# Side-chain replacements in a minibinder against a histidine triad nucleotide-binding protein

The target was a bacterial histidine triad nucleotide-binding protein.

Target sequence: MKKIYSIFVLILLTITNSWCQSPEYQKKKEDKIEKGSVFTKIINRELDATIVYEDEDIIAFVPNRLQAPVHLLIVPKKEIHTINDVSEEDTLLLGKLFLVAKRLAKEQGISETGYRLSMNINEDAGQSVFHLHMHLLGGEKLGPMVTQKE

Starting binder sequence: SLRERLRRRYGSGDGYQMLAALLDASEEVYEDPAKLRAIVAGLRKRLRAGAYAGVDRRAIREIIEELRTSPAASPAAAARRREQADIFELLLE

Predicted structure:
């Protein structure tokens, strides 16, 4: 009885956590979206950033907190909050993100040594800026795709 | 400002981009100094391999001095900034 009850409680907690974002995270996400994108402030030159690429649709710049020797953010100027919010009208824009990443990897000299392209979506992936952005990471041997706690 | 002087001195190429990344990183409090040390070791390897042409020791020293002398919100933050500055010194070795 007691052993079976503990197993059911654990299973229920796991199921509920995997289906919903926490109320605290959802509130922070809504508040940040209402306040507006920090990346839009960089696009409008209201915040300073080291911009490495820019055209009509895309801007790329160096993040404040490096995760690798080469670390760039590639950002559509259109304020799309997450990949869950794109539509088929965004197909060419999304493809262009990868072409800009290819160009920047070549300019950084990491095309042949290798690099990682990643996007973080919502709480389990650790998204904290709700303006779609792609990370370009390289310049060293990168760790596993899923981080081990250290 | 140091950022403006570095931009004038190095332009907007990969040398300036690397220096600006270090300057931006110096404004952040890294809670994992082992991770920052690994990143800096990778930058050092790239510098020694000829990446970032035109970046010299003086520019790196200026960034380290900026980090050591900038105001900190608390004694713990000040200690972390000094540790970050010590880690950036690896670029000069």
């Amino acid at each position: 009885m007691k052993k079976i009850y503990s197993i059911f409680v654990l299973i229920l907690l796991t199921i509920t956590n995997s289906w919903c974002q926490s109320p605290e995270y959802q509130k922070k996400k809504e508040d940040k979206i209402e306040k507006g994108s920090v990346f839009t402030k960089i696009i409008n030159r209201e915040l300073d950033a080291t911009i490495v690429y820019e055209d009509e649709d895309i801007i790329a710049f160096v993040p404040n907190r490096l995760q690798a020797p080469v670390h760039l953010l590639i950002v559509p100027k259109k304020e799309i909050h997450t990949i869950n919010d794109v539509s088929e009208e965004d197909t060419l824009l999304l493809g262009k993100l990868f072409l800009v990443a290819k160009r920047l990897a070549k300019e950084q000299g990491i095309s042949e040594t290798g690099y990682r392209l990643s996007m973080n979506i919502n709480e389990d992936a650790g998204q904290s800026v709700f303006h779609l952005h792609m990370h370009l990471l390289g310049g060293e041997k990168l760790g596993p795709m899923v981080t081990q706690k250290e | 400002s140091l950022r403006e002087r570095l931009r004038r001195r190095y332009g907007s190429g990969d040398g300036y981009q690397m220096l600006a990344a270090l300057l931006d990183a110096s404004e952040e409090v890294y809670e994992d100094p082992a991770k920052l040390r690994a990143i800096v070791a990778g930058l050092r390897k790239r510098l020694r391999a000829g990446a970032y042409a035109g970046v010299d020791r003086r520019a790196i020293r200026e960034i380290i001095e900026e980090l050591r002398t900038s105001p900190a919100a608390s004694p713990a933050a000040a200690a972390r900034r000094r540790e970050q500055a010590d880690i950036f010194e690896l670029l000069l070795e």

All structures and outcomes here were predicted by computation, and none was measured experimentally.

## Around the target's Pro69

The first round changed the binder's Leu43 to Phe, in helix 3, where leucine had rested against the target's Pro69. Computed binding went down sharply, so the start remained the parent sequence, the best design so far and the basis for the next replacement. The variant could not be placed reliably; the larger ring may have fitted poorly in this particular sequence context.

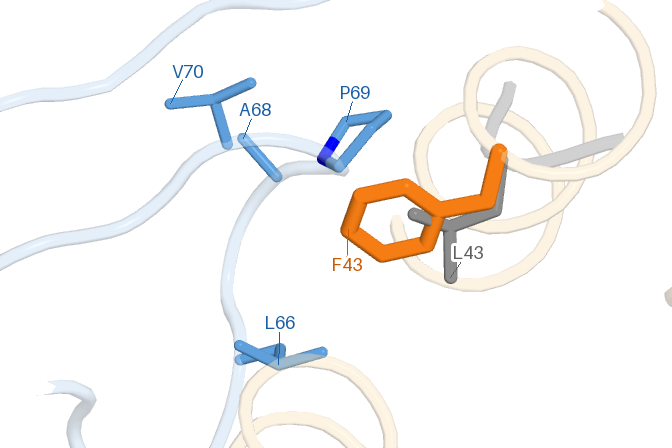
Leu43 to Phe overlaid on the parent pose, with the old side chain gray, the new one orange, and target Leu66, Ala68, Pro69 and Val70 blue. In every panel, a dashed line is a polar contact in that particular model; the text goes by what most predictions agree on, which may be fewer bonds.

Next came Tyr52 to Met, in a binder loop that only grazed the target's Pro69. The variant was far less likely to bind, by the model, and was dropped. No dependable complex emerged, a loss that so faint a contact did not explain.

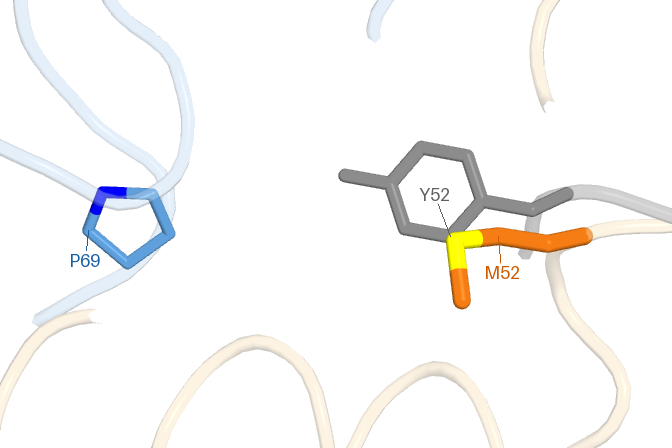
Tyr52 to Met overlaid on the parent pose, near target Pro69.

## Along the target's Asn64 to Pro69 loop

Round three changed Asp24 to Gln in binder helix 2, where aspartate lay against the target's Asn64. Computed binding held about level, and Asp24 stayed. Glutamine hydrogen-bonded to that same asparagine, perhaps gaining little because polar groups give up bonds to water when they pair.

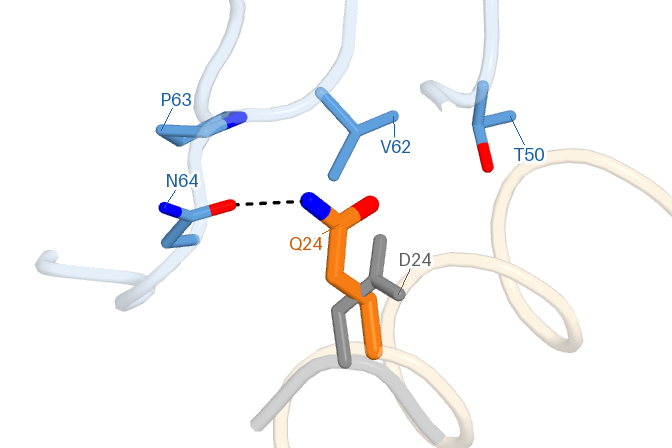
Asp24 to Gln, with target Thr50, Val62, Pro63 and Asn64.

Round four combined Glu28 to Phe in helix 2 with Ala38 to Arg in helix 3. The glutamate had leaned on the target's Asn64 and Arg65, while the alanine just reached its Glu140. The pair outperformed the parent sequence in silico and was carried forward.

Phe28 lay against target Arg65, and Arg38 formed a salt bridge with target Glu140. Elsewhere, binder Arg46 gained a hydrogen bond to target Gln108, and binder Arg3 lost its salt bridge to target Asp48. Either the aromatic ring against arginine or the new charge pair could have supplied the benefit.

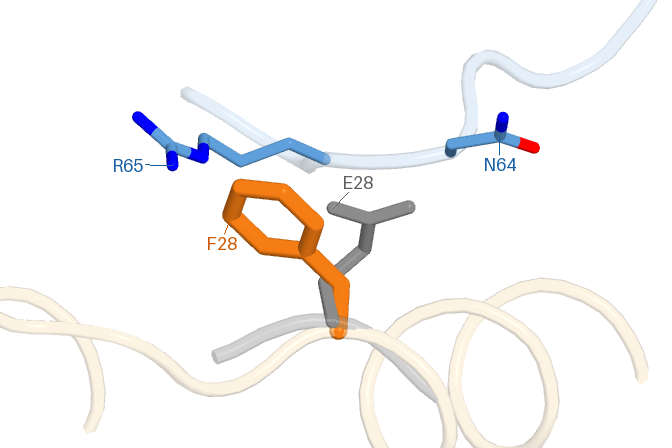
Glu28 to Phe, with target Asn64 and Arg65.

Round five tried Ile39 to Leu, at a helix 3 position nestled against the target's Leu66, Gln67 and Ala68. Computed binding went down, and Ile39 was retained. The variant's placement was uncertain, but since these side chains are the same size, the position of the branch probably mattered.

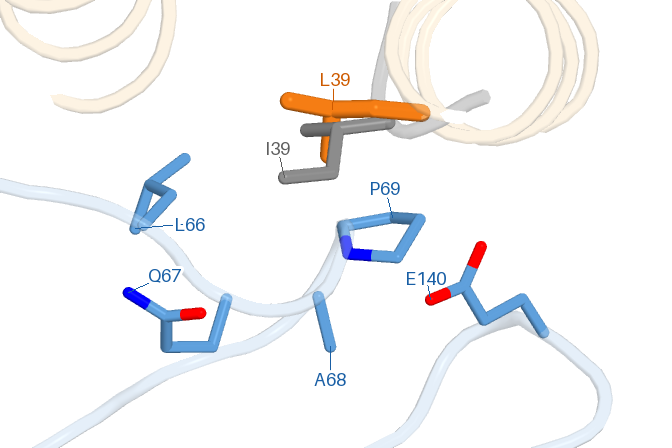
Ile39 to Leu, with target Leu66 through Pro69 and Glu140.

Round six paired Ile39 to Leu with Leu43 to Thr, whose original side chains together covered the target's Leu66 through Pro69. This variant underperformed badly in silico and was set aside. It had no trustworthy bound structure. The shorter threonine may have compounded the cost of Leu39, although it was not tested alone.

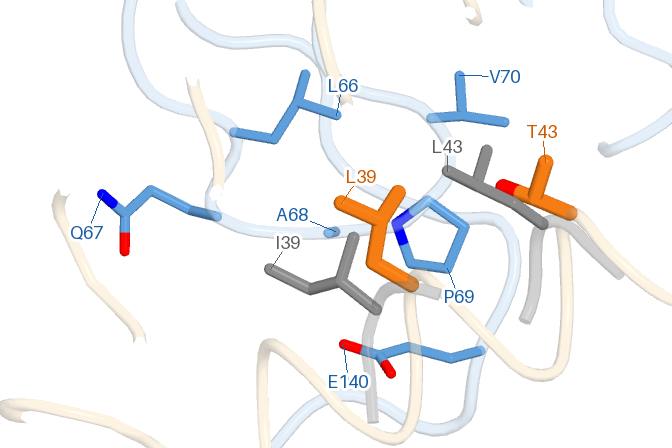
Ile39 to Leu and Leu43 to Thr overlaid on the parent pose, with target Leu66 through Val70 and Glu140.

## The target's Thr50, Gln108 and neighbouring loops

In round seven, the replacement was Tyr16 to Arg in helix 2, where the ring had sat on the target's Thr50. The variant was about as likely to bind, by the model, and Tyr16 stayed. Arginine only brushed target Thr50 and Ile51, suggesting that close packing here was dispensable.

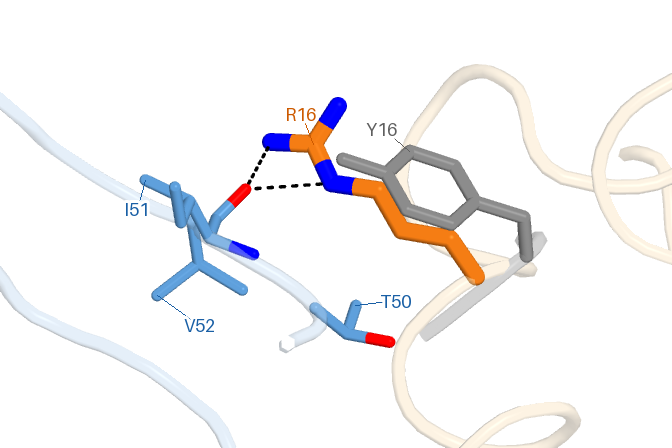
Tyr16 to Arg, with target Thr50, Ile51 and Val52.

Round eight made two replacements, Ala21 to Leu and Arg46 to Met. The alanine, in helix 2, touched target Leu66; the arginine, in helix 3, touched target Val70 and hydrogen-bonded to the backbone and side chain of target Gln108. Computed binding fell steeply, and neither was kept. No convincing arrangement was found. Leucine may have crowded the interface, and methionine could not donate arginine's hydrogen bonds, but the two effects were not separated.

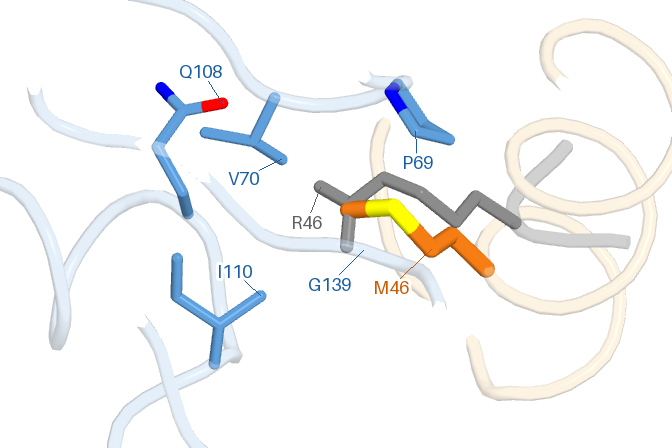
Arg46 to Met, with target Pro69, Val70, Gln108, Ile110 and Gly139.

Round nine changed Phe28 to Met and Lys35 to Glu. The ring had contacted target Arg65, and the lysine, in helix 3, had hydrogen-bonded to target Gln67. By the model, this pair was much less likely to bind, and it was discarded. Its contacts could not be established; losing the ring, swapping a positive donor for a negative acceptor, or both may have been responsible.

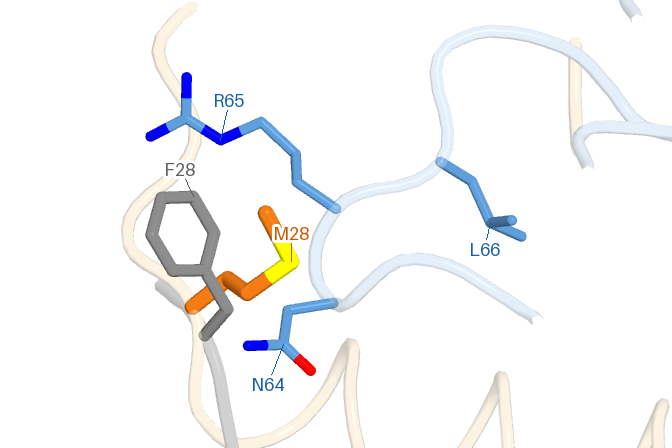
Phe28 to Met overlaid on the parent pose, with target Asn64, Arg65 and Leu66.

Round ten introduced Gln17 to Tyr in helix 2 and Gly42 to Phe in helix 3. The glutamine had touched target Val52 and hydrogen-bonded to target Gln108, while the glycine skimmed the target's Pro69 and Gly139. The variant underperformed in silico, leaving the parent sequence unchanged.

Tyr17 reached the target's Val52, Val62, Leu72 and Gln108 and bonded to its Pro69 backbone, while Phe42 met its Pro69, Val70, Ile110 and Gly139. However, the binder shifted, and its Ala21, Asp24 and Ile39 lost their packing with target Leu66, Asn64 and Gln67, respectively. The bulky rings seemed to buy hydrophobic contact at the expense of the existing fit.

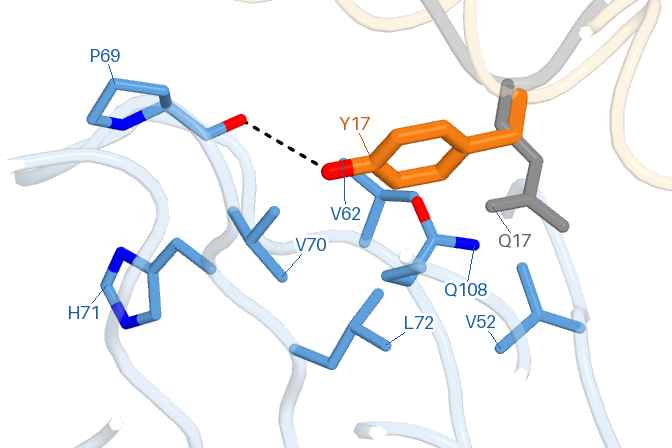
Gln17 to Tyr, with target Val52, Val62, Pro69, Leu72 and Gln108.

## Around the target's Leu66

Round eleven combined Val29 to Gln with Leu43 to Phe. The valine, in helix 2, had no lasting target contact, and the leucine rested on target Pro69. Computed binding went up, and both replacements entered the parent sequence.

Gln29 lay against target Arg65 and Leu66 and hydrogen-bonded to the latter's backbone, while Phe43 spanned target Leu66 and Pro69. The backbone of binder Phe28 gained a bond to target Arg65, though binder Arg46 lost its bond to the target's Gln108 side chain. Because Phe43 alone had been harmful, Gln29 plausibly helped by anchoring the loop, but the parent sequence had also changed since round one.

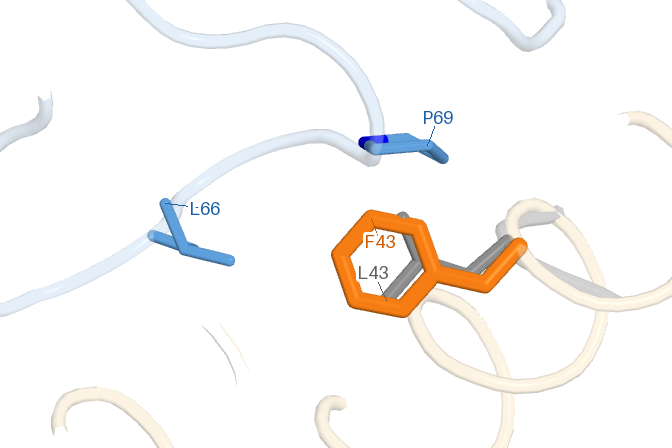
Leu43 to Phe, with target Leu66 and Pro69.

Round twelve changed the binder's Ile39 to Met, again at the contact with target Leu66, Gln67 and Ala68. The variant greatly underperformed in silico and was not retained. Methionine traded target Gln67 for Pro69 and made a backbone hydrogen bond to target Glu140, which lost its salt bridge with binder Arg38. As with leucine, the result suggested that isoleucine's particular shape held this region in register.

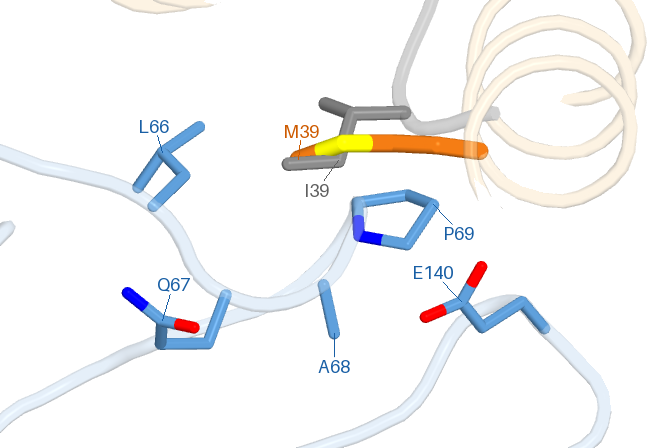
Ile39 to Met, with target Leu66 through Pro69 and Glu140.

Round thirteen tried Gln29 to Ile with Tyr52 to Val. The glutamine had bonded to the target's Leu66 backbone, and the tyrosine lightly touched its Pro69. Computed binding dropped a long way, and both were rejected. The complex was too uncertain to interpret. Isoleucine's side chain could not supply that hydrogen bond, but replacing Tyr52 had already proved costly, so either could have contributed.

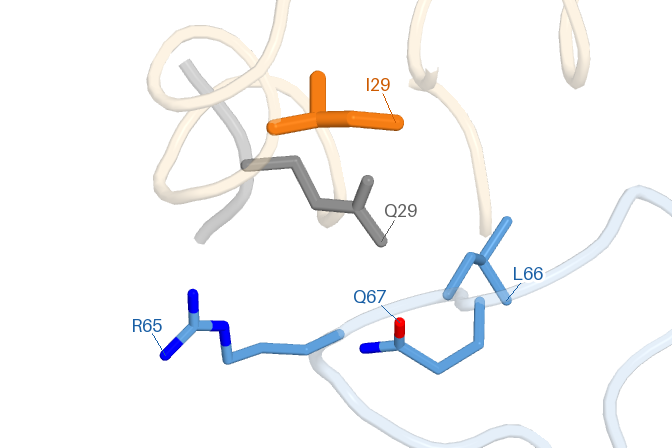
Gln29 to Ile, with target Arg65, Leu66 and Gln67.

Round fourteen changed Ala25 to Lys in helix 2, where alanine made glancing contact with target Asn64. The variant was less likely to bind, by the model, so alanine stayed. Lysine found no steady partner, and binder Phe28 lost its packing with target Asn64 and its backbone bond to target Arg65. A long, positive side chain may have unsettled this arginine-bearing loop.

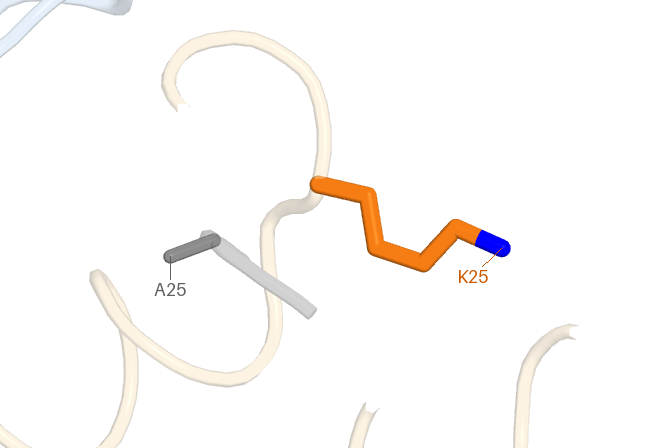
Ala25 to Lys, with the parent binder overlaid on the variant's pose.

Round fifteen tested Ala21 to Ile, at a binder position then only lightly touching target Leu66. Computed binding went down heavily, and Ala21 was kept. No reliable placement emerged, consistent with round eight and with there being little room for a larger side chain.

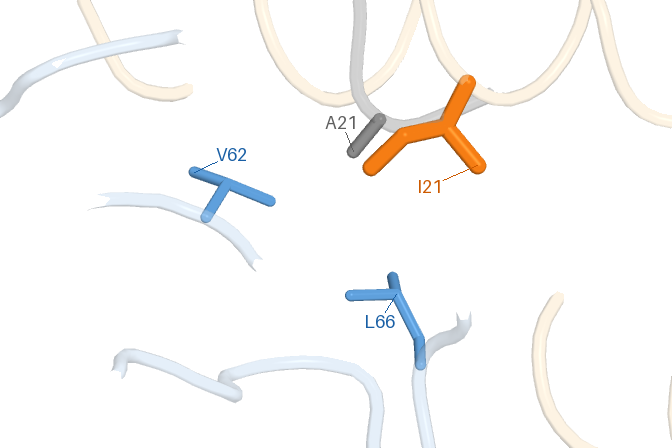
Ala21 to Ile, with target Val62 and Leu66.

## The target's Gln108 and Pro69

Round sixteen changed Asp14 to Pro, early in binder helix 2, where aspartate had no persistent target contact. The variant outperformed in silico and became the parent sequence. Proline settled against target Gln108, and binder Arg46 regained its bond to that side chain. Proline is often tolerated near the start of a helix, and removing a negative charge near target Glu107 may also have helped.

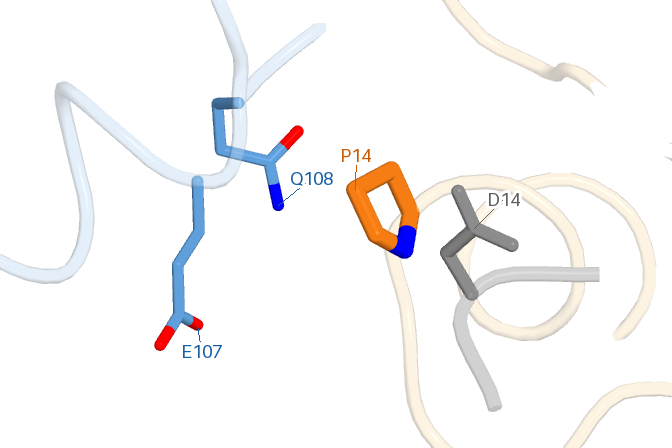
Asp14 to Pro, with target Glu107 and Gln108.

Round seventeen changed the binder's Phe43 to Gln, where the ring had covered target Leu66 and Pro69. This variant was more likely to bind, by the model, and was kept. Glutamine still touched target Pro69 and added a hydrogen bond to its backbone, although binder Lys35 lost its packing with target Gln67. Satisfying the loop's backbone oxygen may have been worth more than the ring's hydrophobic contact.

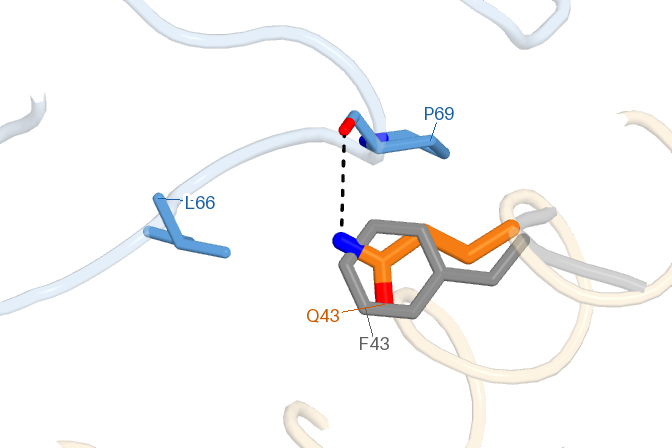
Phe43 to Gln, with target Leu66 and Pro69.

## The whole interface

The best design came from round seventeen and far outperformed the start in silico, with a confidently predicted interface. It differed from the start by Pro14, Phe28, Gln29, Arg38 and Gln43.

Final binder sequence: SLRERLRRRYGSGPGYQMLAALLDASEFQYEDPAKLRRIVAGQRKRLRAGAYAGVDRRAIREIIEELRTSPAASPAAAARRREQADIFELLLE

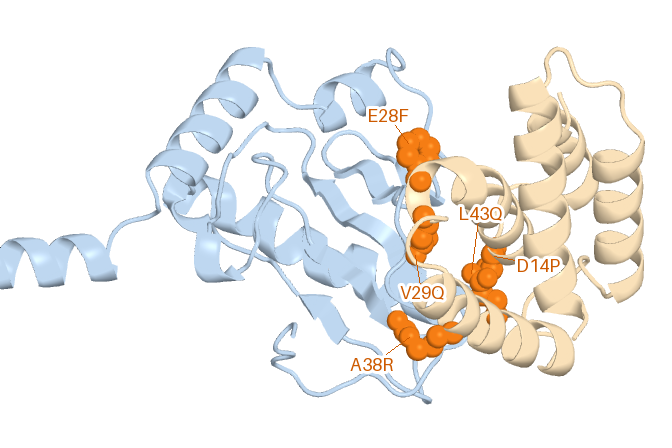
The final complex, with the target pale blue, the binder pale orange and side chains that differ from the start as orange spheres.

The predictions favored a binder that gripped the target's Asn64 to Pro69 loop through both shape and backbone hydrogen bonds. On the binder, that meant beta-branched Ile39 for packing, with Gln29 and Gln43 bonding to the loop's backbone. Around them, the favored design set aromatic Phe28 against target Arg65, the donor Lys35 at target Gln67 and positive Arg38 at target Glu140, while binder Pro14, Gln17 and Arg46 engaged target Gln108. Of these binder positions, only 14, 39 and 43 were tested individually.

The predictions also favored keeping the binder's Tyr52 and its small residues at 21 and 25, and were indifferent to the replacements tried at 16 and 24. They disfavored leucine or methionine at 39, and paired bulky rings at 17 and 42, which added contacts but moved the binder out of its established fit.